A binder at this site has to cover a hydrophobic patch, where helices meet a strand, while also satisfying the charged side chains and exposed backbone around it. The target is an ABM domain-containing protein from Bacteroidota, and the binder is an antibody Fv. All structures and binding outcomes here are computed, not measured.

Target sequence: MEKFILIIKFETEEKNKDRFLQELINLFHQLYKNEENFVKASIHQNEHNKNEILVYEVWKNISFEDFITIQLKKQYALEWEKLLVEMDIKREPKVYSTLANFNS

Starting binder: VH: QVQLVQSGAEVKKPGASVKVSCKASGYTFTNFNMNWVRQAPRQGLEWMGMIDPKNGDTRYAQKFKDRVTMTRDTSTSTVYMELSSLRSEDTAVYYCAREFNGFFRDGIIYWGQGTLVTVSS VL: DIVMTQTPLSLSVTPGQPASISCRSSESLGSYYVLAGLYWYLHKPGQPPQLLIYLYLLRASGVPDRFSGSGSGTDFTLKISRVEAEDVGVYYCMQSLQEPYTFGGGTKVEIK

This is the structural model for those sequences.
């Protein structure tokens, strides 16, 4: 039961933020539909910098090393890479393990 | 559109220094590293190093470490490359080149027009 | 430093014919990452280098689909399915797996 958390900070600009969000939402619809190892994602906006978008993703039953090797070769990931280059968007991905959960 | 506009050609004597400027536009200047690459006559491309314009941090190729200084001015969106103790083999076209940012893999995407530096006695 | 070896040094191609350029690295470029940090550039006379292919297989914006990149590990190829007059210049590969970034020696492509 292997899980990892991927947190990605995106530096958008006013001119491309709406398009970026639309494409990001489309990507997660594809992941939800097609990728059994994808659990969930949430998309967040920095309240003090509206152009900074933070994505929180959860993946199961796949190590980060296998994610890099297997998932990034898939067509959805290649197309996402091309879109980010086209929009000239900086990103900063980080990988985390969960240390604790607190549920209500 | 991303544009990188470099300062004009320079002629220098051996032992002098040269400072080449690169003015960036069309993107958020502090979001991407700037590389410097040169090409000597009839030679290939050679990476010299890079600067992070957000904080001014630099990483230099070992070959140039003792002679190169890269700086930036965020108020003018300009990076500078200074090469000291010039030799005739430093005669080259010098390019600034903006970072490509991929998923855990960076590179070079946009290039300036180049600046010819000629070192002659 | 990772050494990048390009072959051939030059090509003379009849317009409309294919061309293939090889780039070999002294170390594997993809052992931990599927999208190898290998790039292809075209350097035309009087112009700055132009990015053609990034992450060894993806075409840059505005690059015609007659250009394609492929490869794995240490061996990478740029293919031009039908060479046109505007494709003349020197082609370079570059690796960004580790610093210093290093370029291949270049391949000059000419129209015959």

Binder residues are marked HC or LC for the heavy or light chain and numbered sequentially along each; unmarked residues belong to the target. Each candidate is made from the current lead, initially the starting binder.

HC Phe100, in CDR-H3, rests against the target's Val85. How does mutating HC Phe100 to His affect affinity? The prediction shows no discernible effect, and the lead stays as it is. Histidine only grazes Val85, while HC Phe103 picks up contact with Arg91. Close packing by this particular ring seems dispensable.

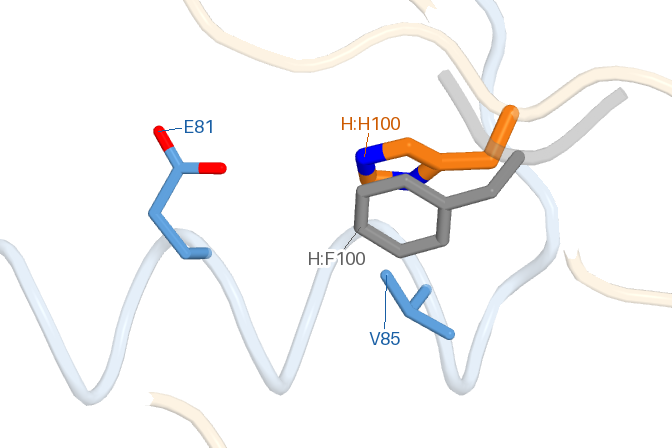
HC Phe100 to His near Glu81 and Val85, with the old side chain gray, the new one orange and target residues blue. Only one of the repeated predictions is pictured each time, with dashes for its possible hydrogen bonds; the discussion ignores those that don't recur across predictions.

HC Glu99 forms a salt bridge with Lys90, HC Asn101 lies against Lys90 and hydrogen-bonds to Arg91, and HC Gly102 brushes Glu81 and Arg91. After HC Glu99 to Tyr, HC Asn101 to Asp and HC Gly102 to Lys, is binding better, or not? It is predicted to be far worse, and the candidate is dropped. No reliable bound arrangement emerges. Losing the salt bridge and crowding the glycine's space could both contribute, but their effects cannot be separated.

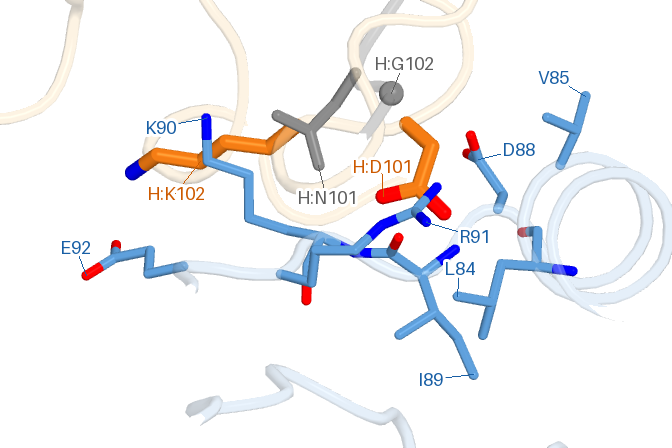
HC Asn101 to Asp and HC Gly102 to Lys, overlaid on the earlier pose beside Asp88, Lys90 and Arg91.

LC Leu58, in CDR-L2, sits against Leu78, Glu81 and Lys82 on a target helix. Is it true that LC Leu58 to Glu would impair recognition? True: predicted recognition suffers, so leucine stays. The binder can no longer be placed with confidence. Glutamate probably gives up hydrophobic packing while bringing a like charge close to Glu81.

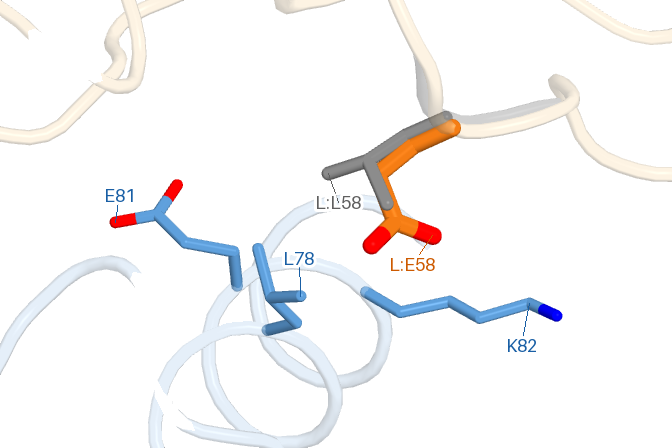
LC Leu58 to Glu beside Leu78, Glu81 and Lys82.

HC Asn101 touches Lys90 and hydrogen-bonds to Arg91 through both backbone and side chain. Is HC Asn101 to Ser likely to make the binder stickier? Yes, it is predicted to be stickier, and this becomes the current lead. Serine keeps those interactions. Elsewhere, HC Phe32 reaches Ile89, HC Lys54 forms a salt bridge with Glu11, and HC Glu99 packs against Lys90. The shorter side chain may let neighboring loops settle closer while its hydroxyl still reaches the target's backbone.

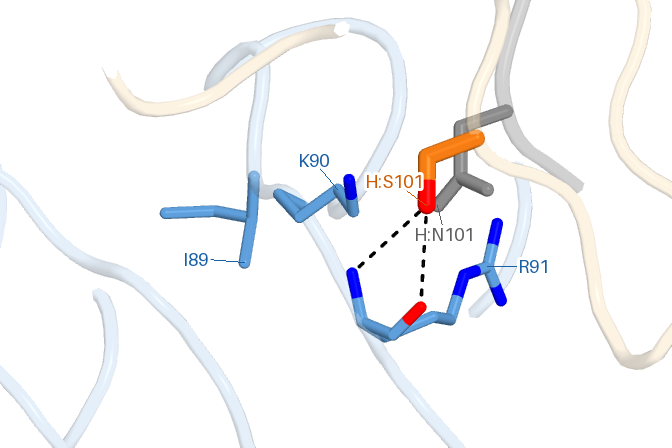
HC Asn101 to Ser alongside Ile89, Lys90 and Arg91.

HC Asn31 makes a backbone hydrogen bond to Lys90, LC Ser31 skims Glu65, and LC Leu35 leans on Ile68. Do HC Asn31 to Asp, LC Ser31 to Arg and LC Leu35 to Trp together strengthen or weaken the complex? They greatly weaken the modelled complex and are discarded. With no dependable structure the cause is uncertain, though aspartate near the acidic Glu11 and Glu13, or an oversized tryptophan, could be responsible.

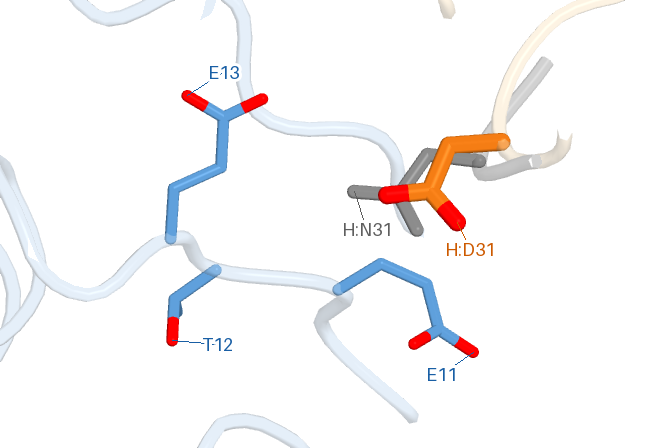
HC Asn31 to Asp near Glu11, Thr12 and Glu13.

HC Asn33, in CDR-H1, has only marginal contact with Lys90. What does HC Asn33 to Asp do to affinity? Computed affinity decreases, and asparagine is retained. Aspartate remains at the fringe of Lys90 without forming a salt bridge, while contact with Leu72 passes from LC Val34 to LC Leu35. The new charge may pay for shedding water without gaining a partner.

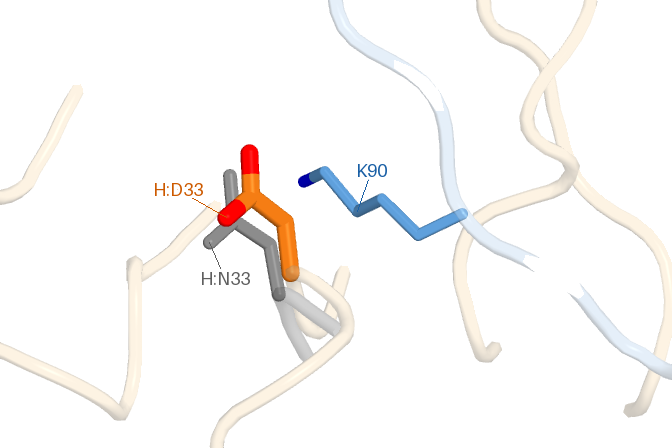
HC Asn33 to Asp next to Lys90.

In the same loop, HC Tyr27 lightly touches Glu13 and Asp88. After HC Tyr27 to His, is binding better, or not? Predicted binding is far worse, so the lead is unchanged. Histidine keeps those faint contacts, but packing is lost between HC Glu99 and Lys90, LC Val34 and Leu72, and LC Leu35 and Ile68. The local contacts do not explain so large an effect; tyrosine may support the loop's shape.

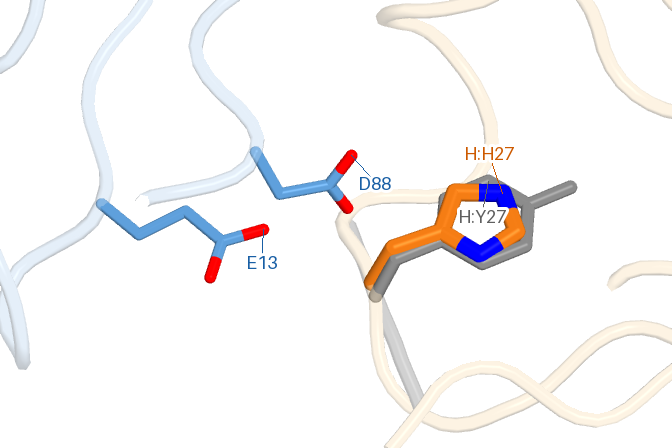
HC Tyr27 to His with Glu13 and Asp88.

HC Asn31 bonds to Lys90 through its backbone, HC Phe32 covers Asp88, Ile89 and Lys90, and LC Ala60 in CDR-L2 has no lasting target contact. Would HC Asn31 to Thr, HC Phe32 to Trp and LC Ala60 to Tyr impair recognition? No, recognition is predicted to improve, and all three enter the current lead. Threonine keeps the backbone bond and adds packing on Lys90, tryptophan covers the same residues as before, and tyrosine reaches Val85. The added packing may outweigh that lost at HC Glu99, LC Val34 and LC Leu35, but this candidate cannot credit any single mutation.

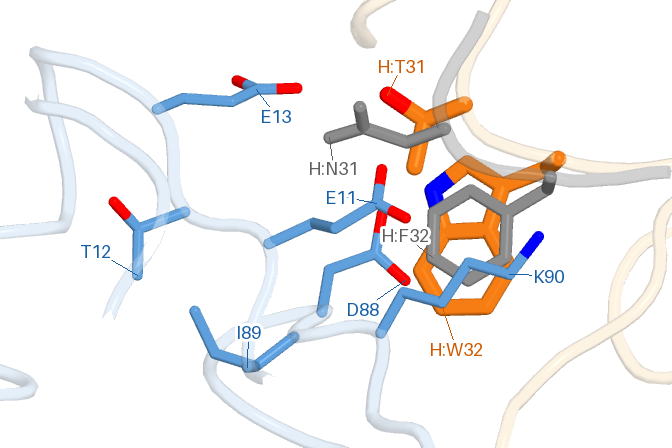
HC Phe32 to Trp and HC Asn31 to Thr among Glu11, Glu13, Asp88, Ile89 and Lys90.

HC Phe103, in CDR-H3, nestles among Leu6, Phe64, Phe67, Ile68, Leu72 and Pro93. Is HC Phe103 to Leu likely to make the binder stickier? No, it is expected to be less sticky, and phenylalanine stays. Leucine holds Leu72 and Pro93 and adds Arg91, but loses the rest of the pocket. Hydrophobicity alone appears insufficient without the ring's size and shape.

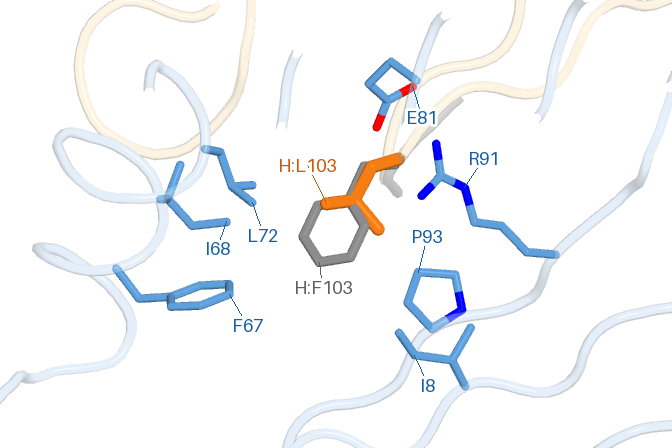
HC Phe103 to Leu amid Phe67, Ile68, Leu72, Arg91 and Pro93.

HC Thr28 packs against and hydrogen-bonds to Glu13, while HC Arg98 and HC Glu99 form salt bridges with Asp88 and Lys90, respectively. Do HC Thr28 to Ser, HC Arg98 to Tyr and HC Glu99 to Tyr strengthen or weaken the complex? They weaken it severely in the prediction, and none is kept. The binder's position becomes uncertain. Removing both charge pairs is a plausible cause, although neither is tested alone.

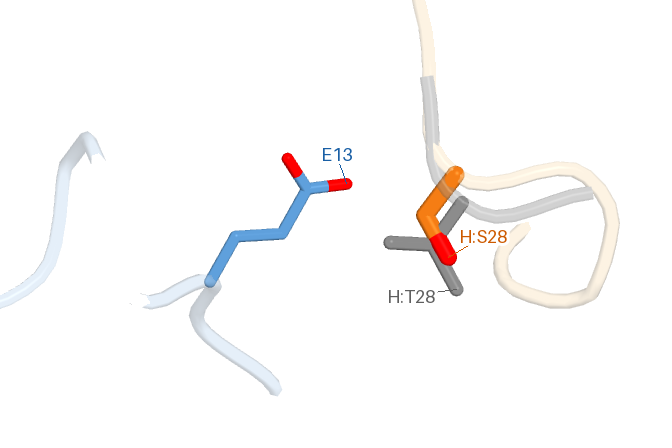
HC Thr28 to Ser beside Glu13, with the candidate superimposed on the earlier pose.

HC Tyr27 grazes Glu13 and Asp88, HC Thr31 holds Lys90, and HC Phe104 spreads over Leu6, Phe64, Pro93, Lys94 and Val95. How do HC Tyr27 to Arg, HC Thr31 to Glu and HC Phe104 to Met affect affinity? Predicted affinity falls sharply, and the lead stands. There is no trustworthy complex to inspect. Disturbed loop support, an acid near Glu11 and the loss of a broad ring are all possible explanations.

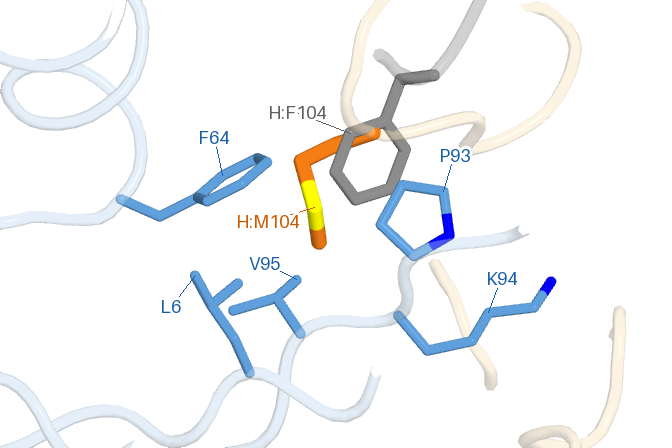
HC Phe104 to Met against Leu6, Phe64, Pro93, Lys94 and Val95.

HC Phe103 occupies the nonpolar pocket that includes Leu6, Phe64 and Phe67. After HC Phe103 to Tyr, is binding better, or not? It is computed to be worse, and the mutation is set aside. Tyrosine contacts Phe67, Leu72 and Arg91 but lets go of Leu6, Phe64, Ile68 and Pro93. Its hydroxyl is probably hard to accommodate in these oily surroundings, displacing the ring.

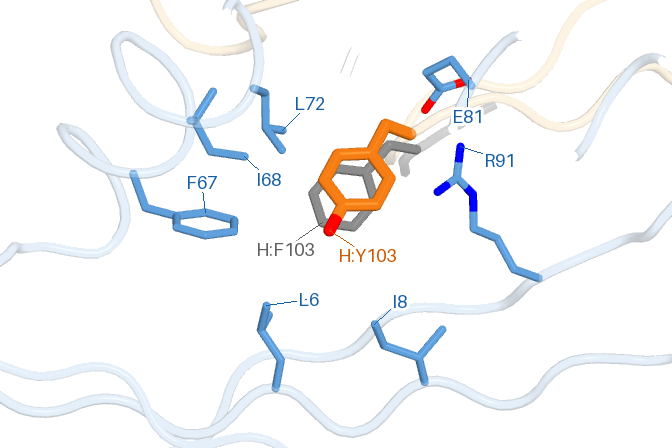
HC Phe103 to Tyr among Leu6, Phe67, Ile68, Leu72 and Arg91.

LC Gly37, in CDR-L1, makes no persistent contact with the target. Is it true that LC Gly37 to Pro would impair recognition? Not true: modelled recognition improves, and this candidate becomes the current lead. Proline makes no persistent contact either, so contacts do not explain the gain. Replacing flexible glycine with a constrained residue may hold the loop in a shape suited to binding.

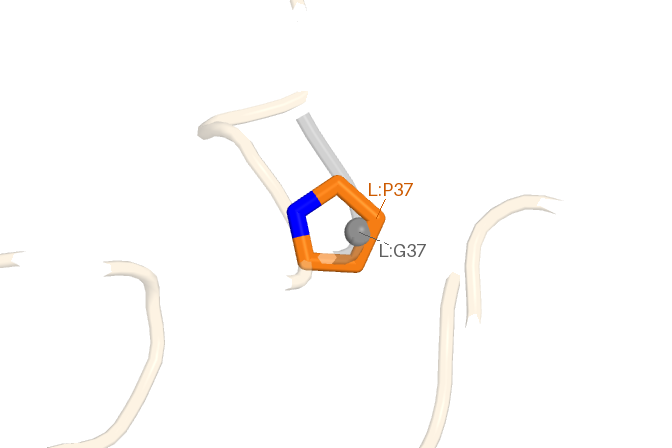
LC Gly37 to Pro, with no target residue close enough to draw.

HC Trp32 lies across Asp88, Ile89 and Lys90. Is HC Trp32 to His likely to make the binder stickier? No, the prediction is a less sticky binder, so tryptophan remains. Histidine loses Ile89, HC Thr28 stops packing against Glu13, and HC Thr31 loses its backbone bond to Lys90, although HC Ser101 gains one to Arg91. A smaller, more polar ring seems to cover this stretch less well.

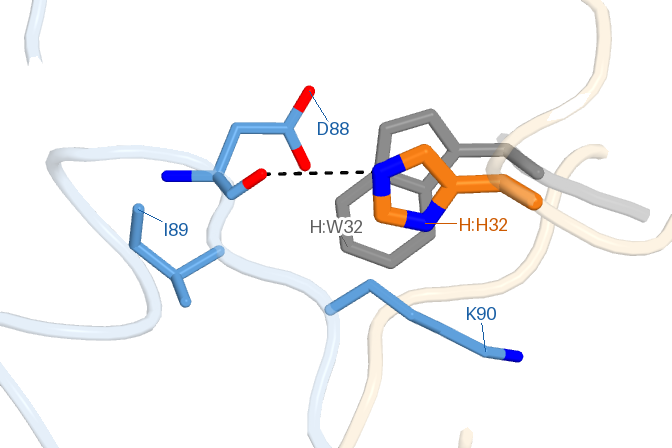
HC Trp32 to His beside Asp88, Ile89 and Lys90.

HC Ser101 touches Lys90 and hydrogen-bonds to the backbone of Arg91. Does returning HC Ser101 to Asn strengthen or weaken the complex? It weakens the predicted complex greatly, and serine is kept. Asparagine now scarcely reaches either residue. HC Phe100 gains Leu84, but the HC Glu99 salt bridge disappears, as does packing of HC Thr28 on Glu13 and HC Trp32 on Asp88. This supports the idea that a small side chain here lets the surrounding interface close.

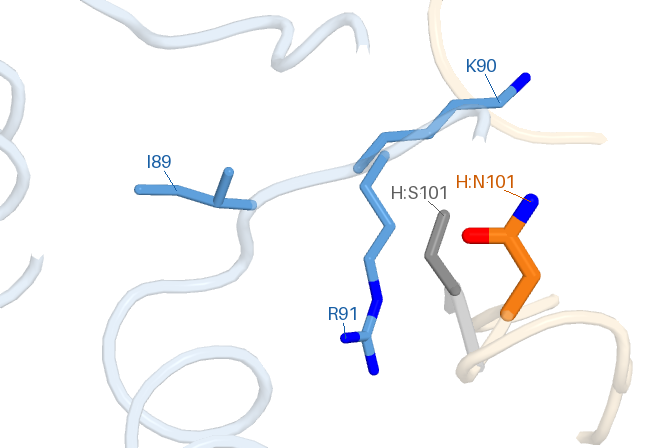
HC Ser101 to Asn near Ile89, Lys90 and Arg91.

HC Trp32 contacts Asp88, Ile89 and Lys90 in the current lead. What effect does returning HC Trp32 to Phe have on affinity? None is discernible in the prediction, and the lead keeps tryptophan. Phenylalanine covers the same residues, though HC Thr31 loses its backbone bond to Lys90. Either ring appears adequate, which suggests that the earlier joint gain owes more to HC Thr31, LC Tyr60 or both.

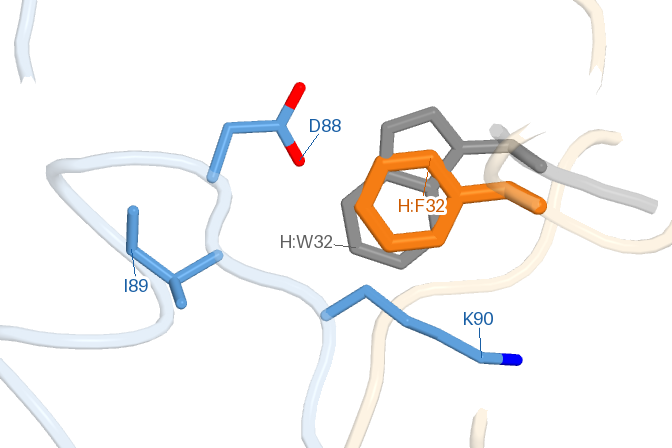
HC Trp32 to Phe against Asp88, Ile89 and Lys90.

The best design overall carries HC Asn31 to Thr, HC Phe32 to Trp, HC Asn101 to Ser, LC Gly37 to Pro and LC Ala60 to Tyr. It is predicted to bind far better than the starting binder, and its interface is modelled with confidence.

Final binder: VH: QVQLVQSGAEVKKPGASVKVSCKASGYTFTTWNMNWVRQAPRQGLEWMGMIDPKNGDTRYAQKFKDRVTMTRDTSTSTVYMELSSLRSEDTAVYYCAREFSGFFRDGIIYWGQGTLVTVSS VL: DIVMTQTPLSLSVTPGQPASISCRSSESLGSYYVLAPLYWYLHKPGQPPQLLIYLYLLRYSGVPDRFSGSGSGTDFTLKISRVEAEDVGVYYCMQSLQEPYTFGGGTKVEIK

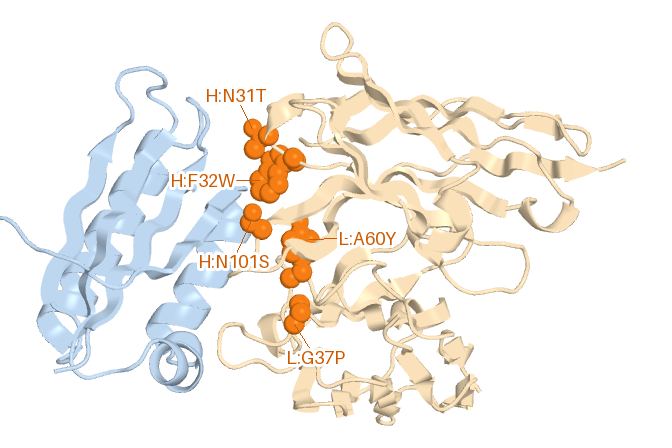
The whole final complex, with the target pale blue, the binder pale orange and side chains that differ from the start as orange spheres.

The predictions favor a binder that fills the hydrophobic pocket with phenylalanine at HC 103, with HC Phe104 covering the patch beside it. Along the stretch from Asp88 to Arg91, they favor a small hydrogen-bonding serine at HC 101 and phenylalanine or tryptophan at HC 32. The best design also keeps HC Arg98 and HC Glu99 paired with Asp88 and Lys90, and HC Thr28 bonded to Glu13, though these, like HC Phe104, are only tested in groups. HC 100 is more forgiving, accepting histidine as well as phenylalanine.

On the helical face, the predictions favor nonpolar LC Leu58, and LC Tyr60 against Val85 may help, as may HC Thr31 over on Lys90. HC Tyr27 and LC Pro37 matter despite little or no target contact, perhaps by shaping their loops. The changes to avoid, by these predictions, are acidic residues at LC 58 or HC 33, histidine at HC 27 or HC 32, asparagine at HC 101, and leucine or tyrosine at HC 103.